# Mutating a minibinder against the CutA protein

The target is the archaeal divalent-cation tolerance protein CutA.

Target sequence: MTGTVKLIKTTLPGSWKEFEVNIFSQSLLSAGAACVSHSSVVSMYNWDGKVASENEWALEVKVSAMLIDKIVEQISESHPYDIPQILIGDYTTSKGYFDWVENCFHDK

Starting binder sequence: QDFEFEFNLLPDGELEILALRISDDPEERARMERALRLALQIARNQGANESSIQRLEELIRRVQQ

Structure prediction before any mutation:
């Protein structure tokens, strides 16, 4: 185990069609992210004194630590929410996967 | 699968549109505008040629009408 990559989590409105999610993901790949995965989720949260429940798309972005500010900026600029969920975590991974992730941003 | 808009940028900076369907419905046109604006940003970030940028800008104007 020889490297650390960043995982960024964000969500998109469930009312978006998958092609919109795909284009959003392409924008992150264009900015140097190595991989973007999405899945359907239900998010529950407190809002205006009530429990809200919404369908959303959950995105997971694998990216080099060196690109965090760039990817966060891209997410923030393109995001439909005023205050989007942007969670950043460190993940230890194999050398091979670390090297692959780092190579994805080299020419970006 | 619903491919209302799908594109690639070719190595020479040329835009390849694989699918494009523009609806008369206002909600669907708003979706397309968001997608086209993001595609335009991608194209600029990846150094698309000027004619490809102009194609995306024209499509955005068309969906706004």
């Amino acid at each position: 185990m020889t490297g650390t990559v960043k995982l960024i989590k964000t969500t998109l409105p469930g009312s978006w069609k998958e092609f919109e999610v795909n284009i959003f993901s392409q924008s992150l790949l264009s900015a140097g992210a190595a991989c973007v995965s999405h899945s359907s989720v239900v998010s529950m949260y407190n809002w205006d004194g009530k429990v809200a429940s919404e369908n959303e798309w959950a995105l997971e972005v694998k990216v080099s630590a060196m690109l965090i500010d760039k990817i966060v900026e891209q997410i923030s600029e393109s995001h439909p929410y005023d205050i989007p969920q942007i969670l950043i975590g460190d993940y230890t991974t194999s050398k091979g996967y670390f090297d692959w992730v780092e190579n994805c941003f080299h020419d970006k | 699968q619903d491919f209302e808009f799908e594109f690639n940028l070719l190595p020479d900076g040329e835009l390849e549109i694989l699918a494009l369907r523009i609806s008369d419905d206002p909600e669907e046109r708003a979706r397309m505008e968001r997608a086209l604006r993001l595609a335009l940003q991608i194209a600029r970030n990846q150094g698309a040629n000027e004619s490809s940028i102009q194609r995306l800008e024209e499509l955005i104007r068309r969906v706004q009408q």

All structures and binding effects described here are computed predictions, and none has been measured.

## The binder's first helix and its flanking strand

The starting binder serves as the template, the best design so far, against which a mutant is judged. The first mutant carries R31->N and A35->V in the first helix. Binder R31 lies against target K17 and E20, forms a salt bridge with E20 and hydrogen-bonds to the S15 backbone, while binder A35 rests on target F19. The predicted effect is strongly negative, and no reliable binding pose emerges. This template may depend on the salt bridge, but the two mutations cannot be judged separately.

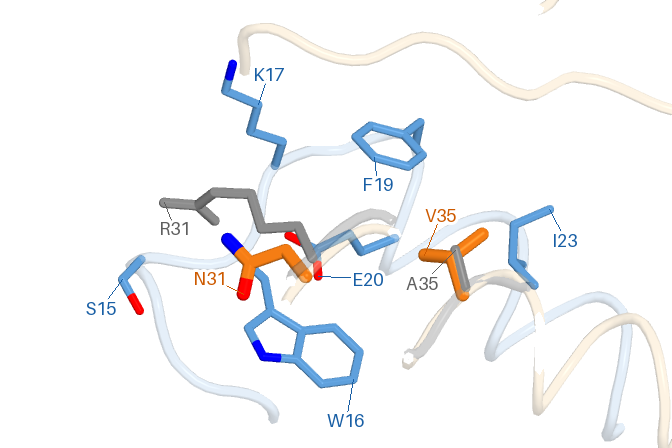
R31->N and A35->V overlaid on the template's pose near target K17, F19 and E20, with old side chains gray, new ones orange and target residues blue. In every panel, a dashed line is a polar contact in that particular model; the description keeps to bonds found in a majority of the models.

Further along the helix come N45->D and Q46->E. N45 only grazes target S30 and Q74, and Q46 packs against S30. The pair is predicted to destabilize the complex, leaving its geometry uncertain. Two neighboring acids may repel each other, or the short aspartate may suit the site poorly.

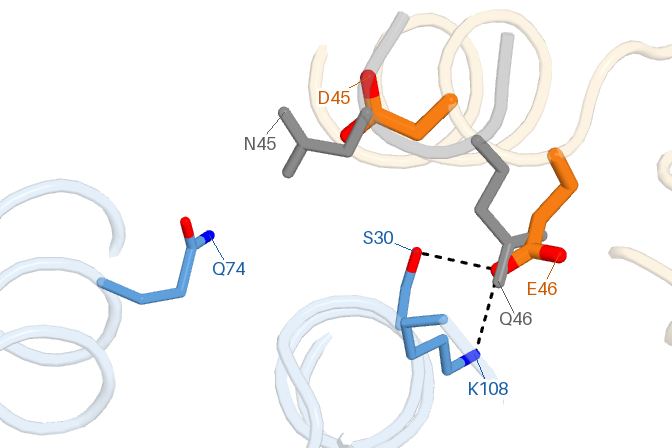
N45->D and Q46->E with target S30, Q74 and K108.

The next mutant combines L38->K, at a leucine packed against target I23, F24 and S27, with N45->Q at the lightly engaged asparagine. Here the predicted effect is very negative, and the binder has no dependable placement. A plausible cause is the cost of burying lysine's charge against a largely hydrophobic surface.

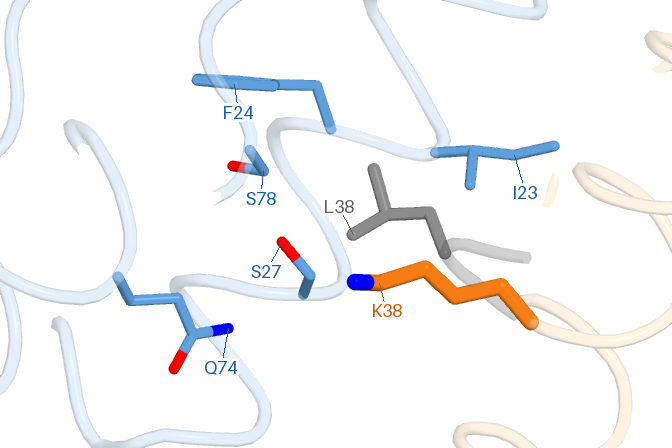
L38->K near target I23, F24 and S27.

F7->Y adds a hydroxyl to a ring in the first strand that rests on target I23, while R31->V replaces the arginine paired with target E20. Together they are predicted to destabilize the complex greatly, and no credible pose is found. Valine cannot make arginine's polar bonds, and the hydroxyl may also be hard to accommodate.

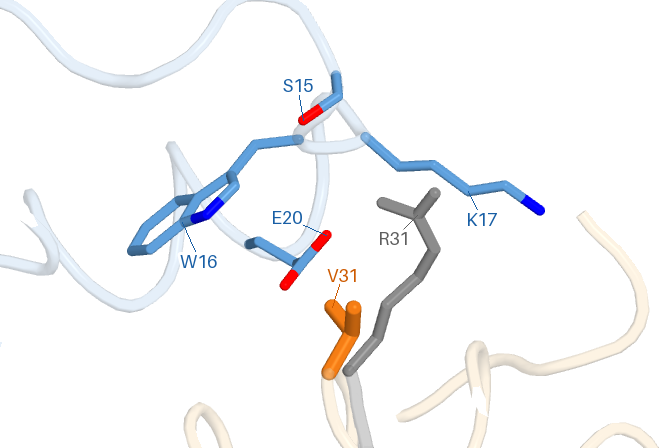
R31->V overlaid on the template's pose beside target S15, W16, K17 and E20.

Another mutant brings together L9->I, A35->V and Q46->E. Strand residue L9 has no consistent target contact, A35 sits on target F19, and Q46 on target S30. The predicted effect is strongly positive, and this mutant becomes the template.

The binder shifts on the target. I9 packs on target I23 and makes a backbone hydrogen bond to Q26. V35 nestles against target W16, E20 and I23, and E46 gains a hydrogen bond to target S30 and a salt bridge with K108. Binder E6 and F7 take over target F19 from E4 and F5, and R31 reaches target W16. Better hydrophobic filling and a new charge pair probably contribute, though no single mutation can be credited. A35->V and Q46->E both appeared in unfavorable mutants earlier, so the accompanying mutations matter.

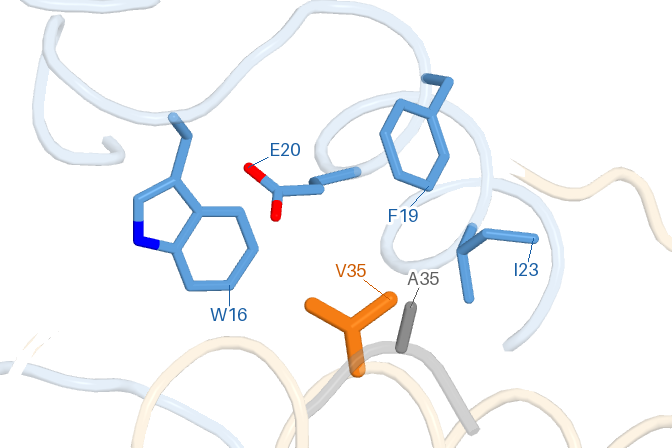
A35->V among target W16, F19, E20 and I23.

Three strand mutations follow: E6->L, F7->V and I9->S. E6 and F7 cover target F19, F7 and I9 cover I23, and I9 also bonds to Q26. This set is predicted to destabilize the complex. V7 still reaches target I23, but L6 and S9 merely brush F19 and Q26, respectively. Binder R34 gains packing on target H79, which apparently does not offset the thinner hydrophobic cover.

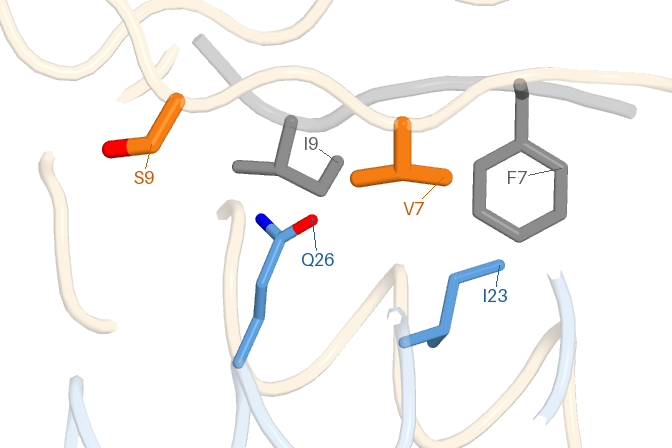
F7->V and I9->S near target I23 and Q26, with the old binder overlaid on the new pose.

## The helix face around target W16, F24 and S27

R34->F and I42->M alter two helix positions. R34 packs on target W16 and P80 and hydrogen-bonds to the H79 backbone, while I42 meets target I23, Q26, S27 and S30. A large negative effect is predicted, without a trustworthy pose. Phenylalanine cannot donate arginine's hydrogen bond, and flexible methionine may fit less snugly than branched isoleucine.

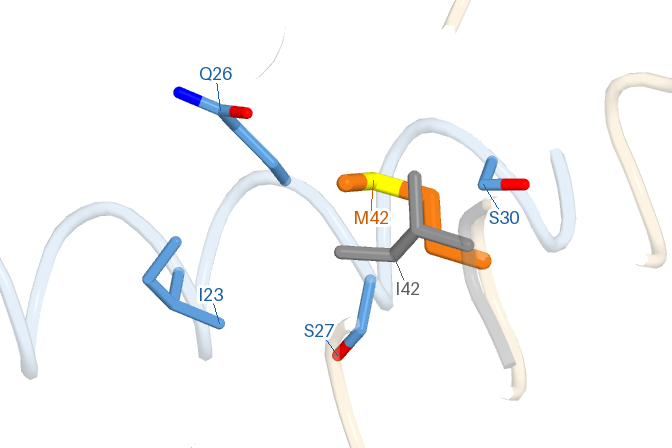
I42->M beside target I23, Q26, S27 and S30.

R34->E reverses the charge of that same arginine, and L38->E replaces the leucine now lying on target F24 and S78. The mutant is predicted to destabilize the complex severely, and its placement is unresolved. Glutamate at 34 cannot donate a bond to the target backbone, and at 38 it would probably be stripped of water without finding a charged partner.

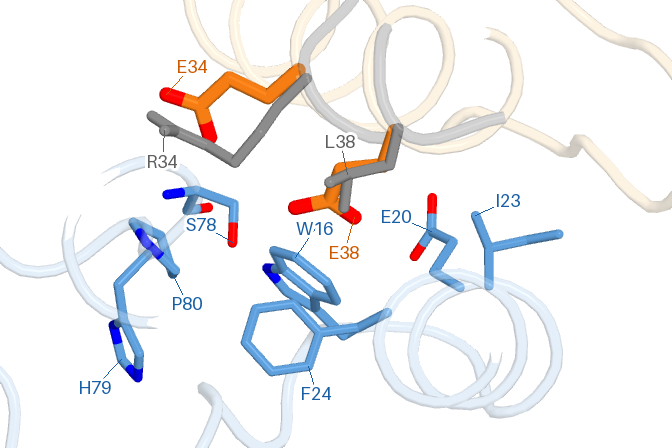
R34->E and L38->E overlaid on the template's pose near target W16, F24, S78, H79 and P80.

Next, F3->E is paired with R31->N. Loop residue F3 hardly reaches target K17, while R31 packs on target W16 and E20 and retains its salt bridge with E20. The predicted effect is positive, so both mutations enter the template. E3 remains peripheral, but N31 hydrogen-bonds to target W16 and E20 and still packs on W16. The compact amide may suit the shifted pose, which could explain the contrast with the first mutant, although a contribution from E3 cannot be excluded.

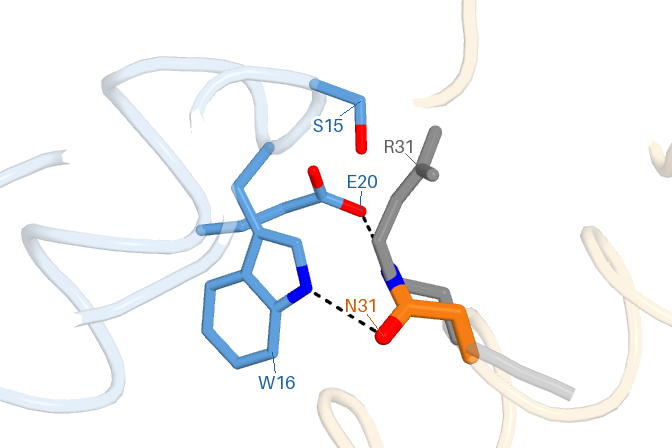
R31->N with target S15, W16 and E20.

## The strand and the edges of the interface

F7->E puts a charge in place of the ring covering target F19 and I23, and E46->Q neutralizes the acid bonded to target S30 and K108. Marked destabilization of the complex is predicted. Neither new residue holds a steady target contact. Binder L10 and E14 move onto target F19, while E6 leaves it and R34 loses target W16. Removing a hydrophobic anchor and a salt bridge together probably unsettles the pose.

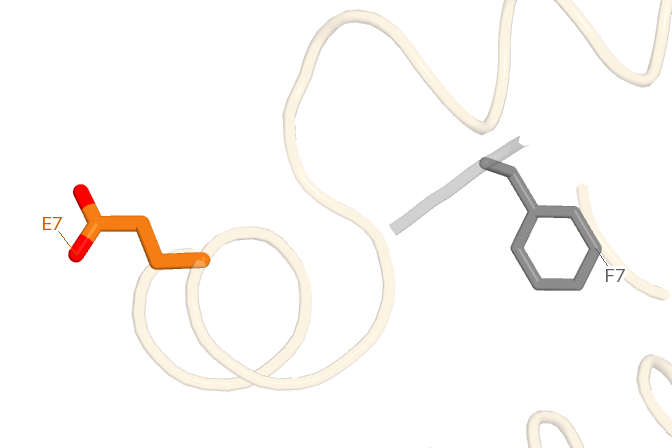
F7->E, with the old binder overlaid on the new pose and no target residue near enough to draw.

R21->Y and N49->S change two binder loop residues, neither of which consistently touches the target. The pair is predicted to stabilize the complex and is carried forward in the template. The new residues make no steady contact either, so the interface does not explain the gain. An effect on the binder's own fold is possible.

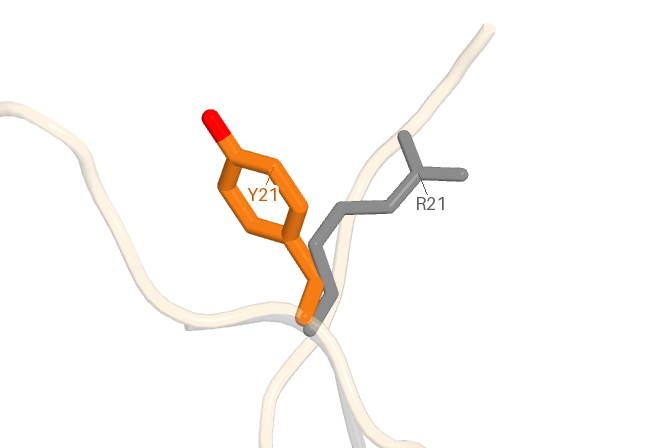
R21->Y, with no target residue close enough to show.

Back on the strand, F5->Q accompanies I9->T. F5 skims target K17 and F19, while I9 packs on target I23 and bonds through its backbone to Q26. The predicted effect is sharply negative. Q5 has no stable contact, T9 only brushes target Q26, and binder E6 and F7 lose their packing as P11 and E14 move in. Threonine is branched like isoleucine but smaller and polar, which suggests that branching alone cannot hold the strand in place.

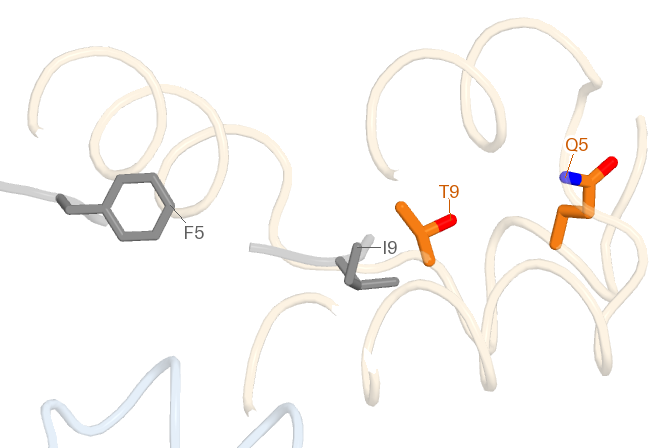
F5->Q and I9->T, with the old binder overlaid on the new pose and no target residue in range.

E6->M replaces the glutamate resting on target F19, and V35->L enlarges the valine set against target W16, E20 and I23. These mutations are predicted to destabilize the complex substantially. Both new residues keep the same partners, but binder N31 loses its hydrogen bond to target W16, and I42 trades target I23 for S30. The larger leucine may nudge the helix out of position, though methionine could share the responsibility.

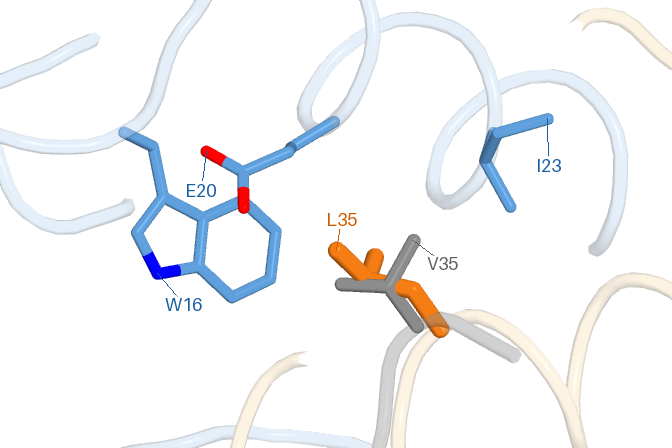
V35->L against target W16, E20 and I23.

E6->M appears again with F5->S, changing both the residue packed on target F19 and its lightly touching neighbor. The predicted effect is negative and large. Neither S5 nor M6 keeps a steady contact, F7 leaves target F19 and I23, and I9 loses its backbone bond to target Q26. New contacts elsewhere, including a salt bridge from binder E28 to target K17, do not compensate. F5 may support the strand more than its faint target contacts suggest.

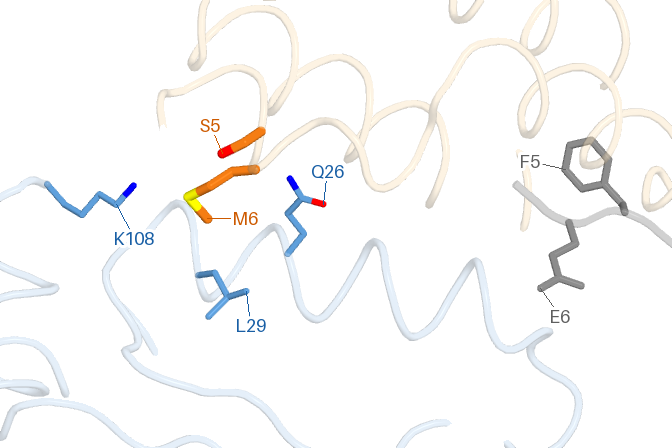
F5->S and E6->M, with the old binder overlaid on the new pose and target Q26, L29 and K108 drawn.

## The helix surface facing target I23 and its neighbors

One mutant combines F5->L on the strand with L38->G and A39->P in the helix. F5 is at the margin of the interface, L38 packs on target F24 and S78, and A39 just reaches target I23. The combination is predicted to destabilize the complex heavily and yields no convincing pose. Glycine removes the packing side chain and proline interrupts helical hydrogen bonding, so the helix itself is probably compromised.

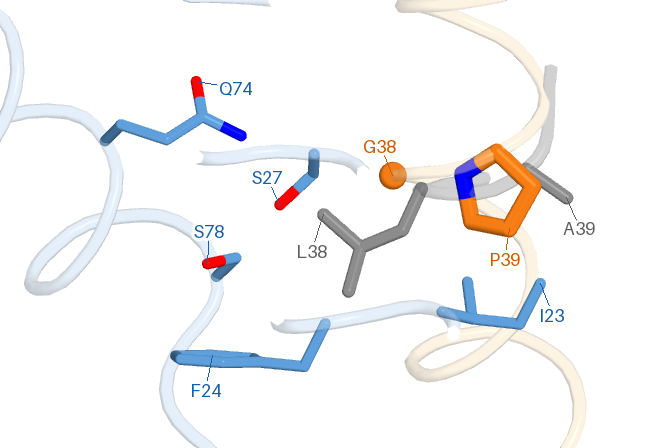
L38->G and A39->P overlaid on the template's pose near target I23, F24, S27 and S78.

F5->Y and L38->F place larger side chains at the position skimming target F19 and the one contacting target F24 and S78. Their predicted effect is negative. Y5 now packs on F19, and F38 adds target S27 to its partners, but the hydrogen bonds from binder N31 to target E20 and from R34 to the target H79 backbone disappear. Extra bulk seems to buy packing at the expense of polar geometry.

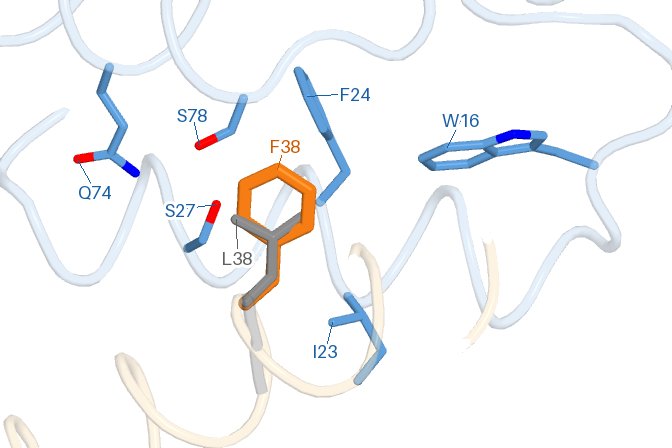
L38->F near target F24, S27 and S78.

F7->M, A39->V and I42->Y all surround target I23. F7 also touches target F19, A39 makes only slight contact, and I42 extends to target Q26 and S27. The prediction is a major destabilization of the complex, with no well-defined pose. Tyrosine and valine may crowd the helix face, while methionine gives up the flat ring on the strand.

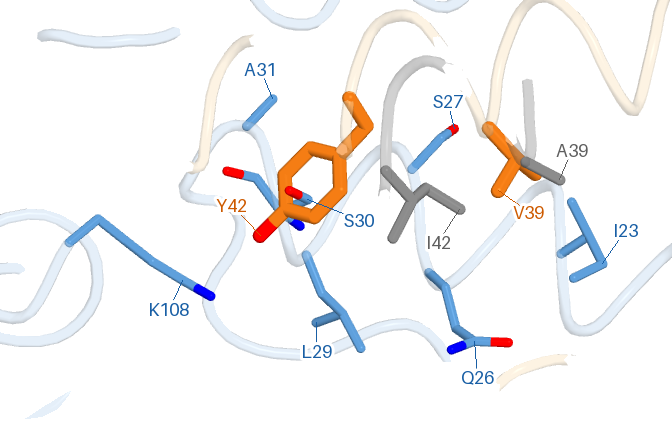
A39->V and I42->Y overlaid on the template's pose near target I23, Q26, S27 and S30.

## Polar contacts along the helix

F5->D is tested alongside N31->L and E46->T. F5 grazes target K17 and F19, N31 hydrogen-bonds to target W16 and E20, and E46 engages target S30 and K108. The predicted effect is decidedly negative, and the binder cannot be placed reliably. Leucine has no side-chain hydrogen bonds to offer and threonine cannot form a salt bridge, so polar anchors at both ends of the contact face are probably lost.

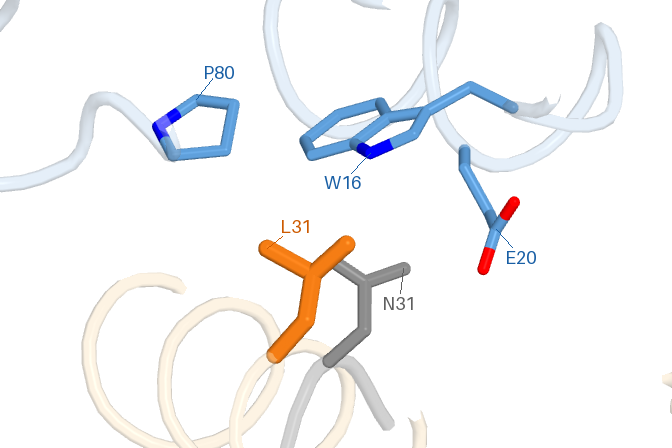
N31->L overlaid on the template's pose beside target W16, E20 and P80.

I9->L and R34->K are both conservative substitutions. I9 contacts target I23 and Q26, while R34 packs on target W16, H79 and P80 and bonds to the H79 backbone. The mutant is predicted to destabilize the complex strongly. L9 preserves isoleucine's contacts and binder L38 gains target S27, but K34 only brushes target S78, H79 and P80. This points to arginine's flat, hydrogen-bonding guanidinium group as more important than charge alone, although the mutation is not tested by itself.

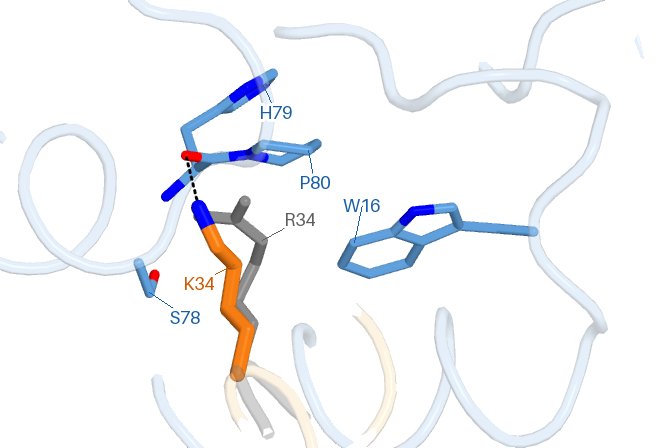
R34->K near target W16, S78, H79 and P80.

## The complete interface

The best design carries F3->E, L9->I, R21->Y, R31->N, A35->V, Q46->E and N49->S. Its interface is modelled with confidence, and it is predicted to form a far more stable complex than the starting binder.

Final binder sequence: QDEEFEFNILPDGELEILALYISDDPEERANMERVLRLALQIARNEGASESSIQRLEELIRRVQQ

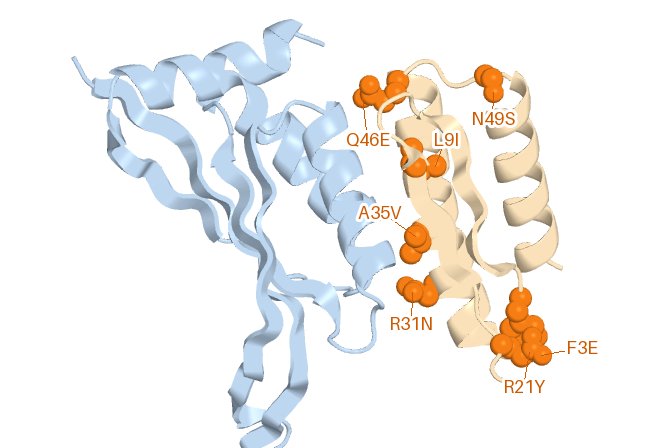
The final complex, with the target pale blue, the binder pale orange and the side chains that differ from the start as orange spheres.

The predictions favor a closely fitted hydrophobic center over target F19, I23 and F24. The binder's strand supplies an aromatic F7 and an aliphatic I9, whose backbone bonds to target Q26, with E6 lying against F19. The helix supplies the moderately sized V35, L38 and I42.

Around that center, the predictions favor specific polar partners: a short amide at binder position 31 for target W16 and E20, arginine at 34 for the H79 backbone and nearby rings, and glutamate at 46 for S30 and K108. Binder Q41 and N45 add hydrogen bonds to target Q74 and S30, respectively.

Because every mutant changes several residues, the cautions are inferences. The predictions disfavor charged or small polar residues at binder positions 7, 9 and 38, extra bulk at 35, 38 and 42, glycine and proline within the helix, and loss of the polar anchors. They also favor keeping F5, since every mutant that replaces it fares worse despite its slight contact with the target.